# Changing an antibody Fv against a cyclase/dehydrase

The target is a cyclase/dehydrase from Ectothiorhodospiraceae.

Target sequence: MPSISRSELVPYTAVEIYDLVNDVARYPEFIPWCKECEILETSEDTTRARMTFAKGGMEKSFVTANRHQRGKMIDIRLVEGPFQRLEGYWRFRDLGESASKVTLDMEFEFSNRIVAYAFGKVFTQVANTLVDSFARRAREVYGERDVL

Starting Fv, numbered sequentially along each chain: VH: QVQLTESGPGLVAPSQSLSITCTVSGFSLTDYAVHWVRQPPGKGLEWLVVIGYFGGTRYNSALKSRLSISKDNSKSQVFLKMNSLQTDDTAMYYCARGSPMDYWGQGTTLTVSS VL: DIELTQSPATLSVTPGDSVSLSCRASQSISNKLHWYQQKSHESPRLLIKYASMSLSGIPSRFSGSGSGTDFTLSINSVETEDFGMYFCQQDFGTTLTFGGGTKLEIK

Predicted starting complex, target first:
């Protein structure tokens, strides 16, 4: 069963990074192969969204239902898509006044071997680079900051 | 030095299509999103579209059916197309880097007139 | 789409005065509000991002405040180079929108 566990220290506050991660509508701007994202439903602590990934001739979409607490966590659950299961958990923790630790844990299993072959390399590469993608996005949005 | 430069046809007849190009230097299109924004003479600013590092897009909902955006990373160029032009599409067209937009081109004027 | 209403439409001042420009959103946009300056015949210039974040190269007399629906750009001791148009812009909704602008002019 494929799984991702990544942590990174970033020179941005927990709320600053959380706000980028939770703003799924902007993912097409900076997430590899994310063609579009549609918000289906949103509230103070929930977001349901459809994401479409495309590379070459491959295009696949899936829907997640996220529960979230600003500056603290985002819990990701699959609603529908080419997975048997998809679960993710973001954690954000301030380190002093200007830095934070960002953690992503994700487990996923594709629907079958054909899906795993066609879509699995793209999705796994995106998932493995997500923390780096948000750290890079933070530089564009908030400006470069130095970390010791 | 970060620079963006727009180029386009200047004058276009109604019902025709616009094609304008944004040429960038001092940064890579794989590192920054690029937006198109227009400004009719003497009026405010209207956001049109953004294209991301890897080609993902987000469009102004009111204009989505008439707009398309693409880019060529190796040529450092972003392309905007707008179909079915009318006289009220007359404006200065800017490209701008980043979210928020920290560097802007000088703009190119489009006049839609018979 | 999220509407931004700027007031006043025109603000006439003498150099040295301190002023406040208002931007109000039709719904809460958290802190996702940016301010731009546009002088005659020039492109917009980003002044303030995320309601209150300073930018390198922008004079310290410019500051921003607010969250939710009500936002303010403050200019402490206006200089002659500051006259021009000021626009707010939101980055919360799917479509980015700008306010109608405030013209800052010499009295």
């Amino acid at each position: 069963m494929p799984s991702i566990s990544r942590s990174e220290l970033v020179p941005y506050t927990a709320v600053e990074i959380y706000d980028l991660v939770n703003d799924v509508a902007r993912y097409p701007e900076f997430i590899p192969w994310c063609k579009e994202c549609e918000i289906l439903e949103t509230s103070e602590d929930t977001t349901r969204a459809r994401m479409t990934f495309a590379k070459g001739g491959m295009e696949k979409s899936f829907v997640t239902a996220n529960r979230h607490q600003r500056g603290k966590m985002i819990d990701i659950r699959l609603v529908e898509g080419p997975f048997q299961r998809l679960e993710g958990y973001w954690r954000f923790r301030d380190l002093g006044e200007s830095a934070s630790k960002v953690t992503l844990d994700m487990e996923f299993e594709f629907s079958n071997r054909i899906v795993a072959y066609a879509f699995g390399k793209v999705f796994t590469q995106v998932a493995n680079t997500l923390v780096d993608s948000f750290a890079r996005r933070a530089r564009e949005v908030y400006g470069e900051r130095d970390v010791l | 030095q970060v620079q963006l430069t727009e180029s386009g046809p200047g004058l276009v007849a109604p019902s025709q299509s616009l094609s304008i190009t944004c040429t960038v230097s001092g940064f890579s299109l794989t590192d920054y999103a690029v937006h198109w924004v227009r400004q009719p003479p003497g009026k405010g600013l209207e956001w049109l579209v953004v294209i991301g590092y890897f080609g993902g897009t987000r469009y102004n909902s009111a204009l989505k059916s008439r707009l398309s955006i693409s880019k060529d990373n190796s040529k450092s160029q972003v392309f905007l197309k707008m179909n079915s032009l009318q006289t009220d599409d007359t404006a200065m067209y800017y490209c701008a880097r980043g979210s928020p937009m920290d560097y802007w081109g000088q703009g190119t004027t489009l006049t839609v007139s018979s | 789409d999220i509407e931004l209403t700027q007031s006043p439409a025109t603000l006439s001042v003498t150099p040295g005065d301190s002023v406040s420009l208002s931007c109000r959103a039709s719904q809460s946009i958290s802190n996702k509000l940016h301010w731009y300056q546009q002088k005659s015949h020039e492109s917009p210039r980003l002044l303030i991002k995320y309601a209150s974040m300073s930018l390198s190269g922008i004079p310290s007399r410019f500051s921003g405040s607010g969250s939710g629906t009500d936002f303010t750009l403050s200019i402490n001791s206006v200089e002659t180079e500051d006259f021009g148009m000021y626009f707010c812009q939101q980055d919360f909704g799917t479509t980015l929108t700008f306010g109608g602008g405030t013209k800052l002019e010499i009295k």

All structures and binding effects here are computed estimates, and none has been tested experimentally.

## VL Y50F

The VL Y50F variant is predicted to gain affinity and becomes the parent. Without its hydroxyl, the ring still rests on target Val141 and Tyr142, which suggests that nonpolar contact is what matters here. VL Met53 leaves target Tyr142, while VH Pro100 meets target Val141 and the VH Ala33 backbone hydrogen-bonds to target Glu140.

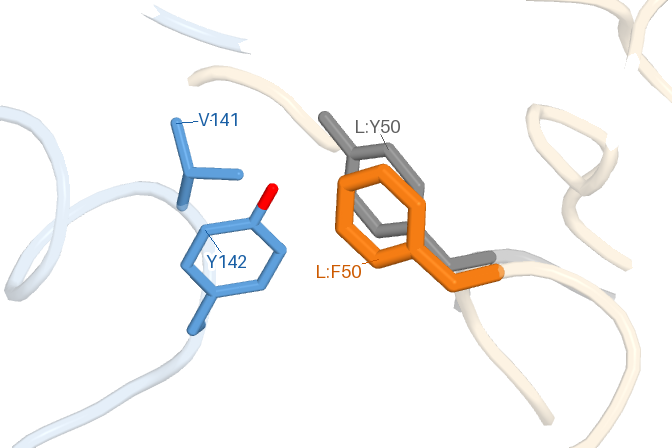
VL Y50F beside target Val141 and Tyr142, with the old side chain gray, the new one orange and target residues blue. Throughout, dashed lines are the polar contacts of just the one model drawn; the text follows the consensus of the predictions, so the two can differ.

## VH G52S and VL F92V

Here's my read on VH G52S with VL F92V: probably a large loss in predicted affinity. In the parent, VH Gly52 grazes target Pro28 and Glu29, and the VL Phe92 backbone bonds to target Arg26. The new design cannot be placed reliably, so contacts cannot explain the loss. The parent stays.

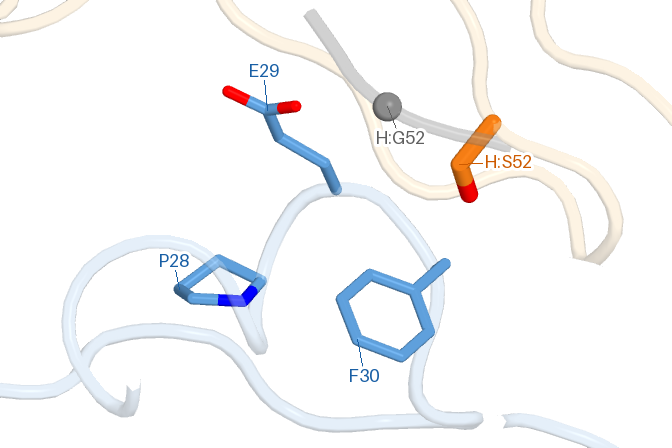
VH G52S with target Pro28, Glu29 and Phe30.

## VH G98S

Flagging VH G98S: its modeled binding is probably indistinguishable from the parent's. Serine packs against and hydrogen-bonds to target Glu140, which glycine hardly reaches. However, VH Ser99 loses its bonds to target Glu29 and Glu140, and VH Pro100 leaves target Val141. The gains and losses appear to cancel, and glycine stays.

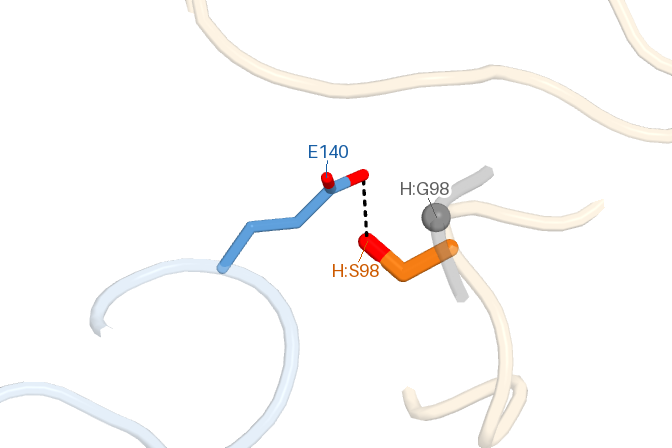
VH G98S beside target Glu140.

## VH F54Y and VH G56E

The design with VH F54Y and VH G56E gains predicted affinity, and both changes carry forward. VH Tyr54 keeps the ring contacts with target Phe30, Ile31 and Pro32 and adds a hydrogen bond to target Arg136. VH Glu56 lies against target Pro28 and Lys35, where its charge may complement the lysine.

Either change could supply the gain, which comes despite costs elsewhere, including the salt bridge from VL Asp91 to target Arg26.

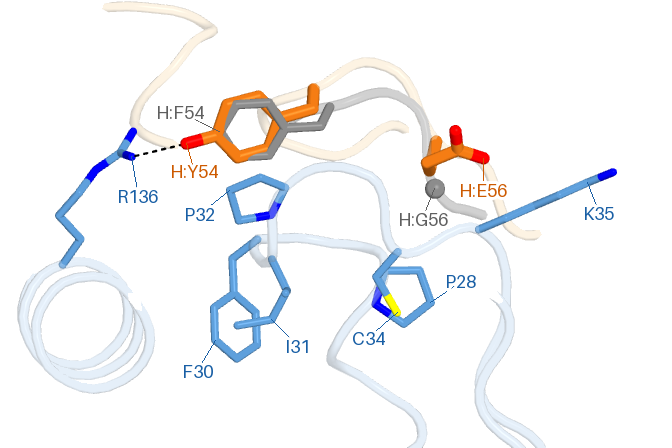
VH F54Y and VH G56E with target Pro28, Phe30, Ile31, Pro32, Lys35 and Arg136.

## VH Y54N

My read on VH Y54N is a probable large loss in computed affinity, so tyrosine stays. Asparagine touches target Phe30 and bonds to its backbone, but gives up target Ile31, Pro32 and Arg136. The neighboring VH Tyr53 also loses its hydrogen bonds. A small amide apparently cannot replace a broad ring on this nonpolar patch.

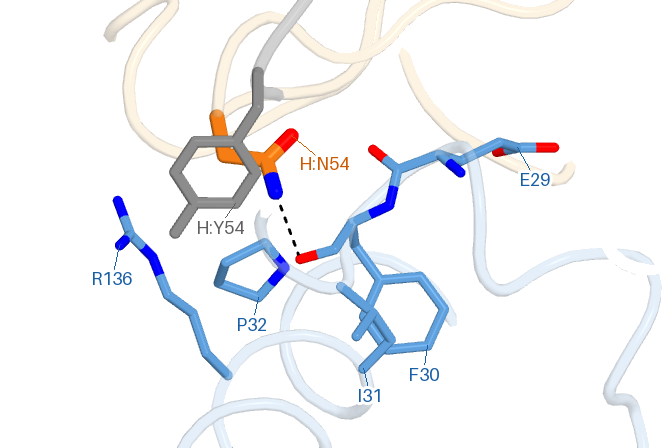
VH Y54N with target Glu29, Phe30, Ile31, Pro32 and Arg136.

## VH T30Q and VH Y53M

Flagging VH T30Q with VH Y53M: predicted to bind far more loosely than the parent, which stays. VH Met53 retains the backbone bond to target Glu29 and contact with target Phe30, but loses target Arg136 and Glu140. VH Gln30 and VH Asp31 also disengage from target Arg136. Losing tyrosine's ring and hydroxyl is a plausible cause, though the two changes are not separated.

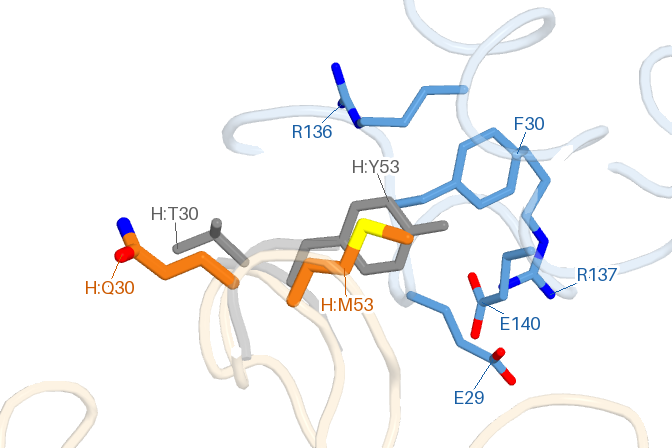
VH Y53M and VH T30Q with target Glu29, Phe30, Arg136 and Glu140.

## VH Y32W and VL F50L

The variant with VH Y32W and VL F50L is expected to keep about the same affinity, and is not adopted. The larger VH Trp32 reaches target Arg139 as well as Glu140. The smaller VL Leu50 holds target Tyr142 but loses Val141. The effects may offset each other, or both may be small.

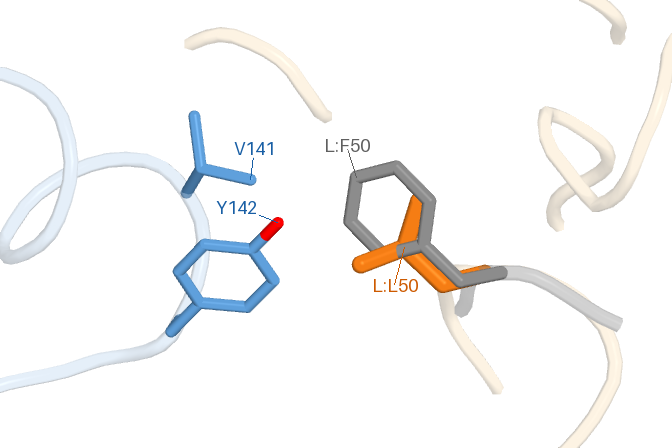
VL F50L beside target Val141 and Tyr142.

## VL K32I

Here's my read on VL K32I: probably a steep drop in modeled affinity. Lysine forms a salt bridge with target Asp23, whereas isoleucine finds no lasting contact. The change also removes a possible repulsion from target Arg26, but the charge pair seems to be worth much more than that relief. Lysine is retained.

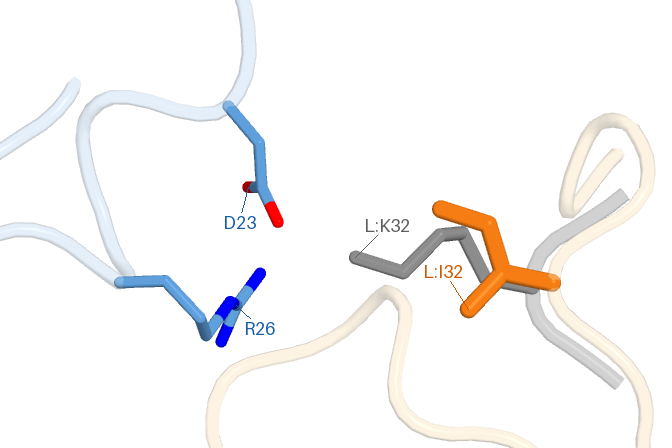
VL K32I with target Asp23 and Arg26.

## VH D31G and VH A33T

Flagging VH D31G with VH A33T: probably tighter than the parent in the model, so both carry forward. VH Gly31 gives up a salt bridge to target Arg136. VH Thr33 keeps the backbone bond to target Glu140, adds a side-chain bond to it, and packs against target Glu29 and Glu140. VL Asp91 also regains its salt bridge to target Arg26.

Threonine's hydroxyl suits a neighboring carboxylate, although this paired design cannot assign it the credit.

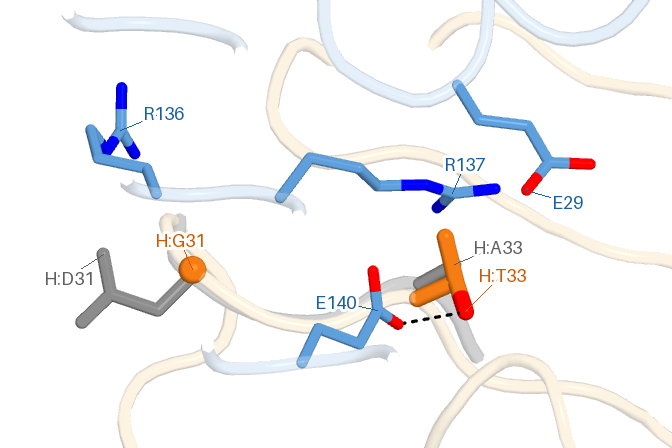
VH A33T and VH D31G with target Glu29, Arg136, Arg137 and Glu140.

## VH E56V and VL G93K

The design with VH E56V and VL G93K roughly keeps its predicted affinity, and the parent stands. VH Val56 still touches target Pro28 but loses Lys35. VL Lys93 only skims the surface and lacks glycine's backbone bond to target Arg26. Neither lost contact appears essential in this setting.

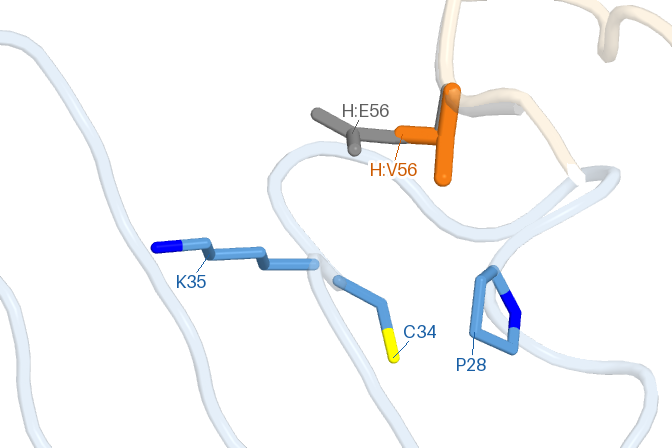
VH E56V with target Pro28, Cys34 and Lys35.

## VH Y53E and VL F50I

I read VH Y53E with VL F50I as a probable large loss in predicted affinity, and neither is kept. Two rings disappear, one from target Phe30, Arg136 and Glu140, the other from target Val141 and Tyr142. The new glutamate might be repelled by target Glu29 and Glu140, but with no dependable model of the complex, this is conjecture.

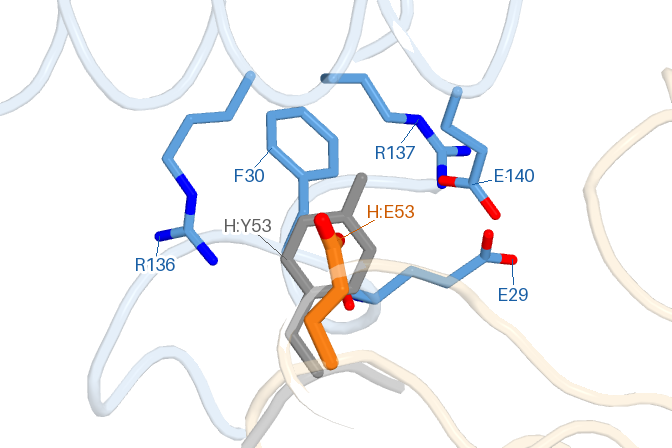
VH Y53E, overlaid on the parent's pose, with target Glu29, Phe30, Arg136 and Glu140.

## VH Y53N and VH S99H

Flagging VH Y53N with VH S99H: computed binding is far looser, so the parent remains. Like methionine, VH Asn53 keeps target Glu29 and Phe30 but loses Arg136 and Glu140. VH His99 trades a hydrogen bond to target Glu29 for contact with target Arg26. VH Thr30 and VH Tyr54 also lose their bonds to target Arg136, which suggests that the disruption spreads through a network.

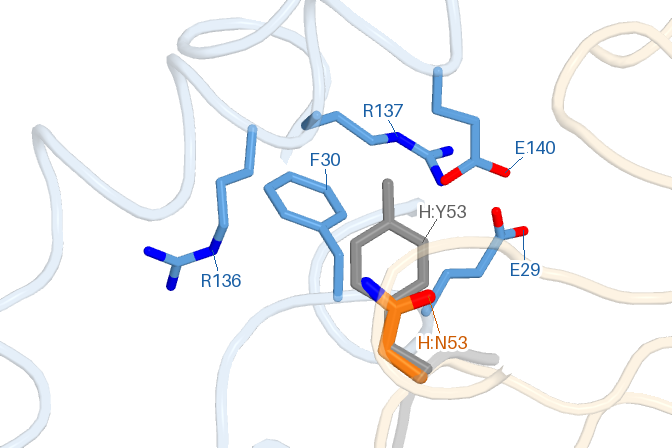
VH Y53N with target Glu29, Phe30, Arg136 and Glu140.

## VL K49T

The VL K49T variant is predicted to keep its affinity and is not carried forward. This framework lysine hydrogen-bonds to the backbone of target Val141, while threonine makes no stable contact. The bond seems to add little, perhaps because water can satisfy the same groups.

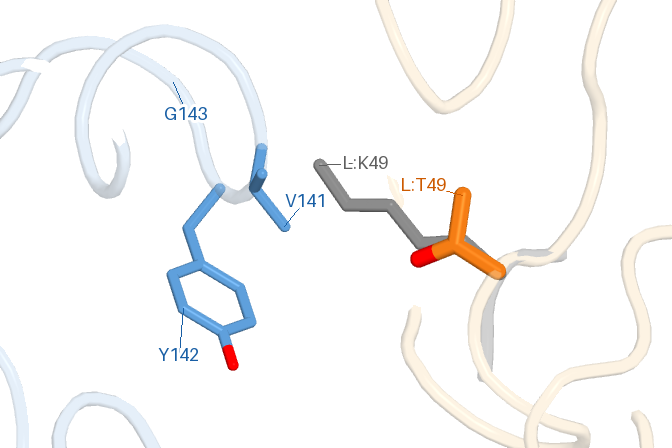
VL K49T with target Val141, Tyr142 and Gly143.

## VH T33A and VH Y54F

Here's my read on VH T33A with VH Y54F: probably a loss in modeled affinity, leaving the parent in place. Each reversion removes a hydroxyl. VH Ala33 retains only its backbone bond to target Glu140, and VH Phe54 keeps its packing but loses the bond to target Arg136. The salt bridge from VL Asp91 to target Arg26 also goes. This supports threonine and tyrosine as a pair, without showing which matters more.

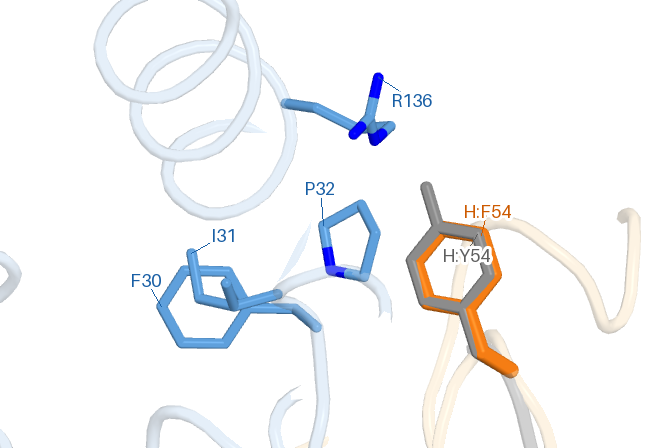
VH Y54F with target Phe30, Ile31, Pro32 and Arg136.

## VH S99T and VL F50D

Flagging VH S99T with VL F50D: expected to bind more loosely than the parent, and not retained. VH Thr99 preserves serine's hydrogen bonds and adds packing against target Glu29. VL Asp50 loses target Val141 and Tyr142. The aspartate is the likelier cause, since a short, charged side chain poorly matches that largely nonpolar surface.

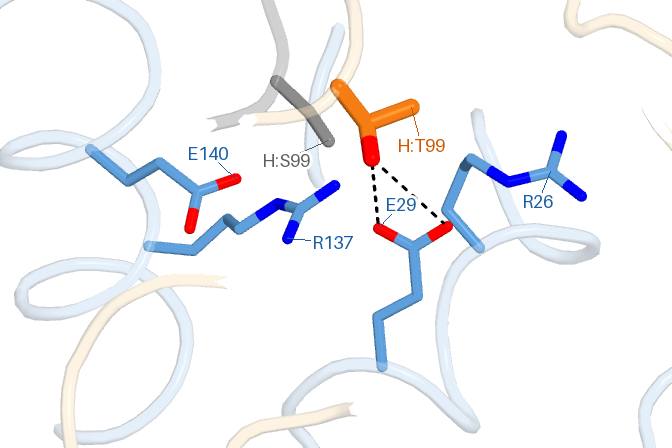
VH S99T with target Arg26, Glu29, Arg137 and Glu140.

## VL F50P and VL F92Y

The variant with VL F50P and VL F92Y loses a great deal of predicted affinity and is set aside. VL Pro50 no longer engages target Val141 or Tyr142, and VL Met53 loses the latter too. VL Tyr92 gains a backbone bond to target Arg26, apparently too little to compensate. Besides removing the aromatic ring, proline may distort the loop.

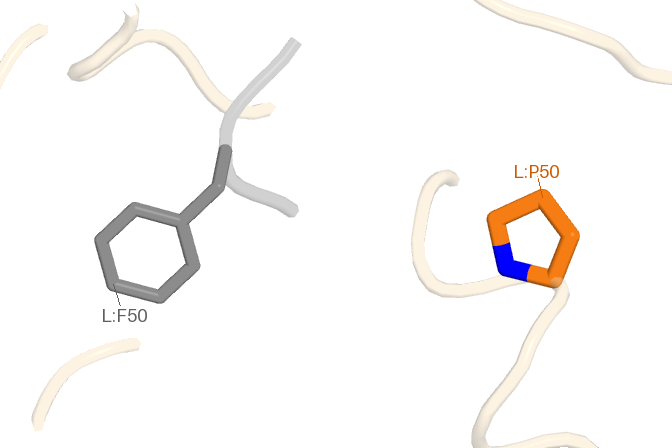
VL F50P, with the parent overlaid on the new pose and no target residue near enough to draw.

## VH T30V and VL N31L

My read on VH T30V with VL N31L: probably no real difference in predicted binding, so the parent stays. VH Val30 loses the backbone bond to target Arg136. VL Asn31 only brushes target Asp19 and Arg70, and leucine brushes just the latter. Both positions seem peripheral.

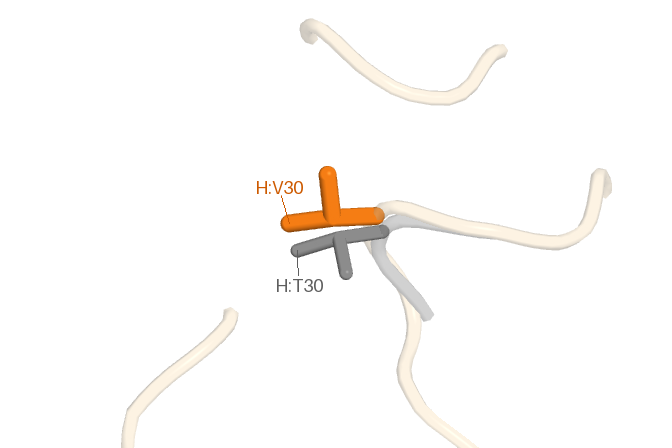
VH T30V, with no target residue near enough to draw.

## The resulting Fv

The best design carries VH D31G, A33T, F54Y and G56E together with VL Y50F. It is predicted to bind far better than the starting Fv, and its interface is modeled with confidence.

Final sequences: VH: QVQLTESGPGLVAPSQSLSITCTVSGFSLTGYTVHWVRQPPGKGLEWLVVIGYYGETRYNSALKSRLSISKDNSKSQVFLKMNSLQTDDTAMYYCARGSPMDYWGQGTTLTVSS VL: DIELTQSPATLSVTPGDSVSLSCRASQSISNKLHWYQQKSHESPRLLIKFASMSLSGIPSRFSGSGSGTDFTLSINSVETEDFGMYFCQQDFGTTLTFGGGTKLEIK

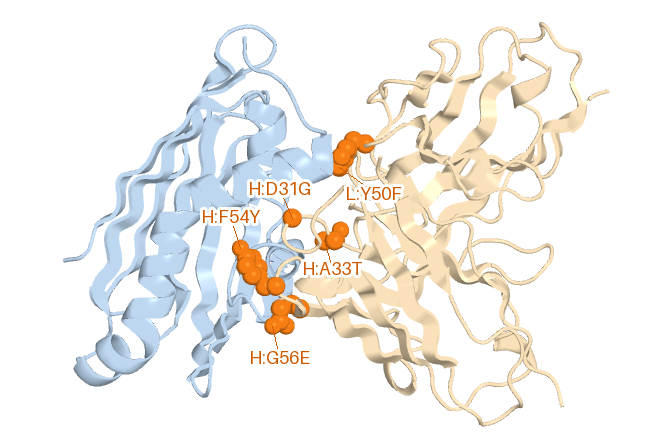
The whole final complex, with the target pale blue, the binder pale orange and side chains that differ from the start as orange spheres.

## What this target wants from a binder

The predictions favor three aromatic anchors. VH Tyr53 spans target Phe30, Arg136 and Glu140. VH Tyr54 covers target Phe30 through Pro32 and bonds to Arg136. VL Phe50 suits target Val141 and Tyr142 better than tyrosine does, and leucine is tolerated there alongside VH Y32W.

Around these rings, they favor small hydroxyl-bearing residues, VH Thr33 and VH Ser99, facing target Glu29 and Glu140. They also favor complementary charges, most clearly VL Lys32 opposite target Asp23. VH Arg58 pairs with target Glu29 and VL Asp91 with target Arg26, though neither is varied directly. VH positions 30 and 56 and VL positions 31, 49 and 93 appear more permissive.

The models argue against shrinking VH Tyr54 to a small polar residue or making VL Lys32 nonpolar. On the weaker evidence of paired changes, they also disfavor replacing VH Tyr53, putting aspartate or proline at VL position 50, and combining VH G52S with VL F92V.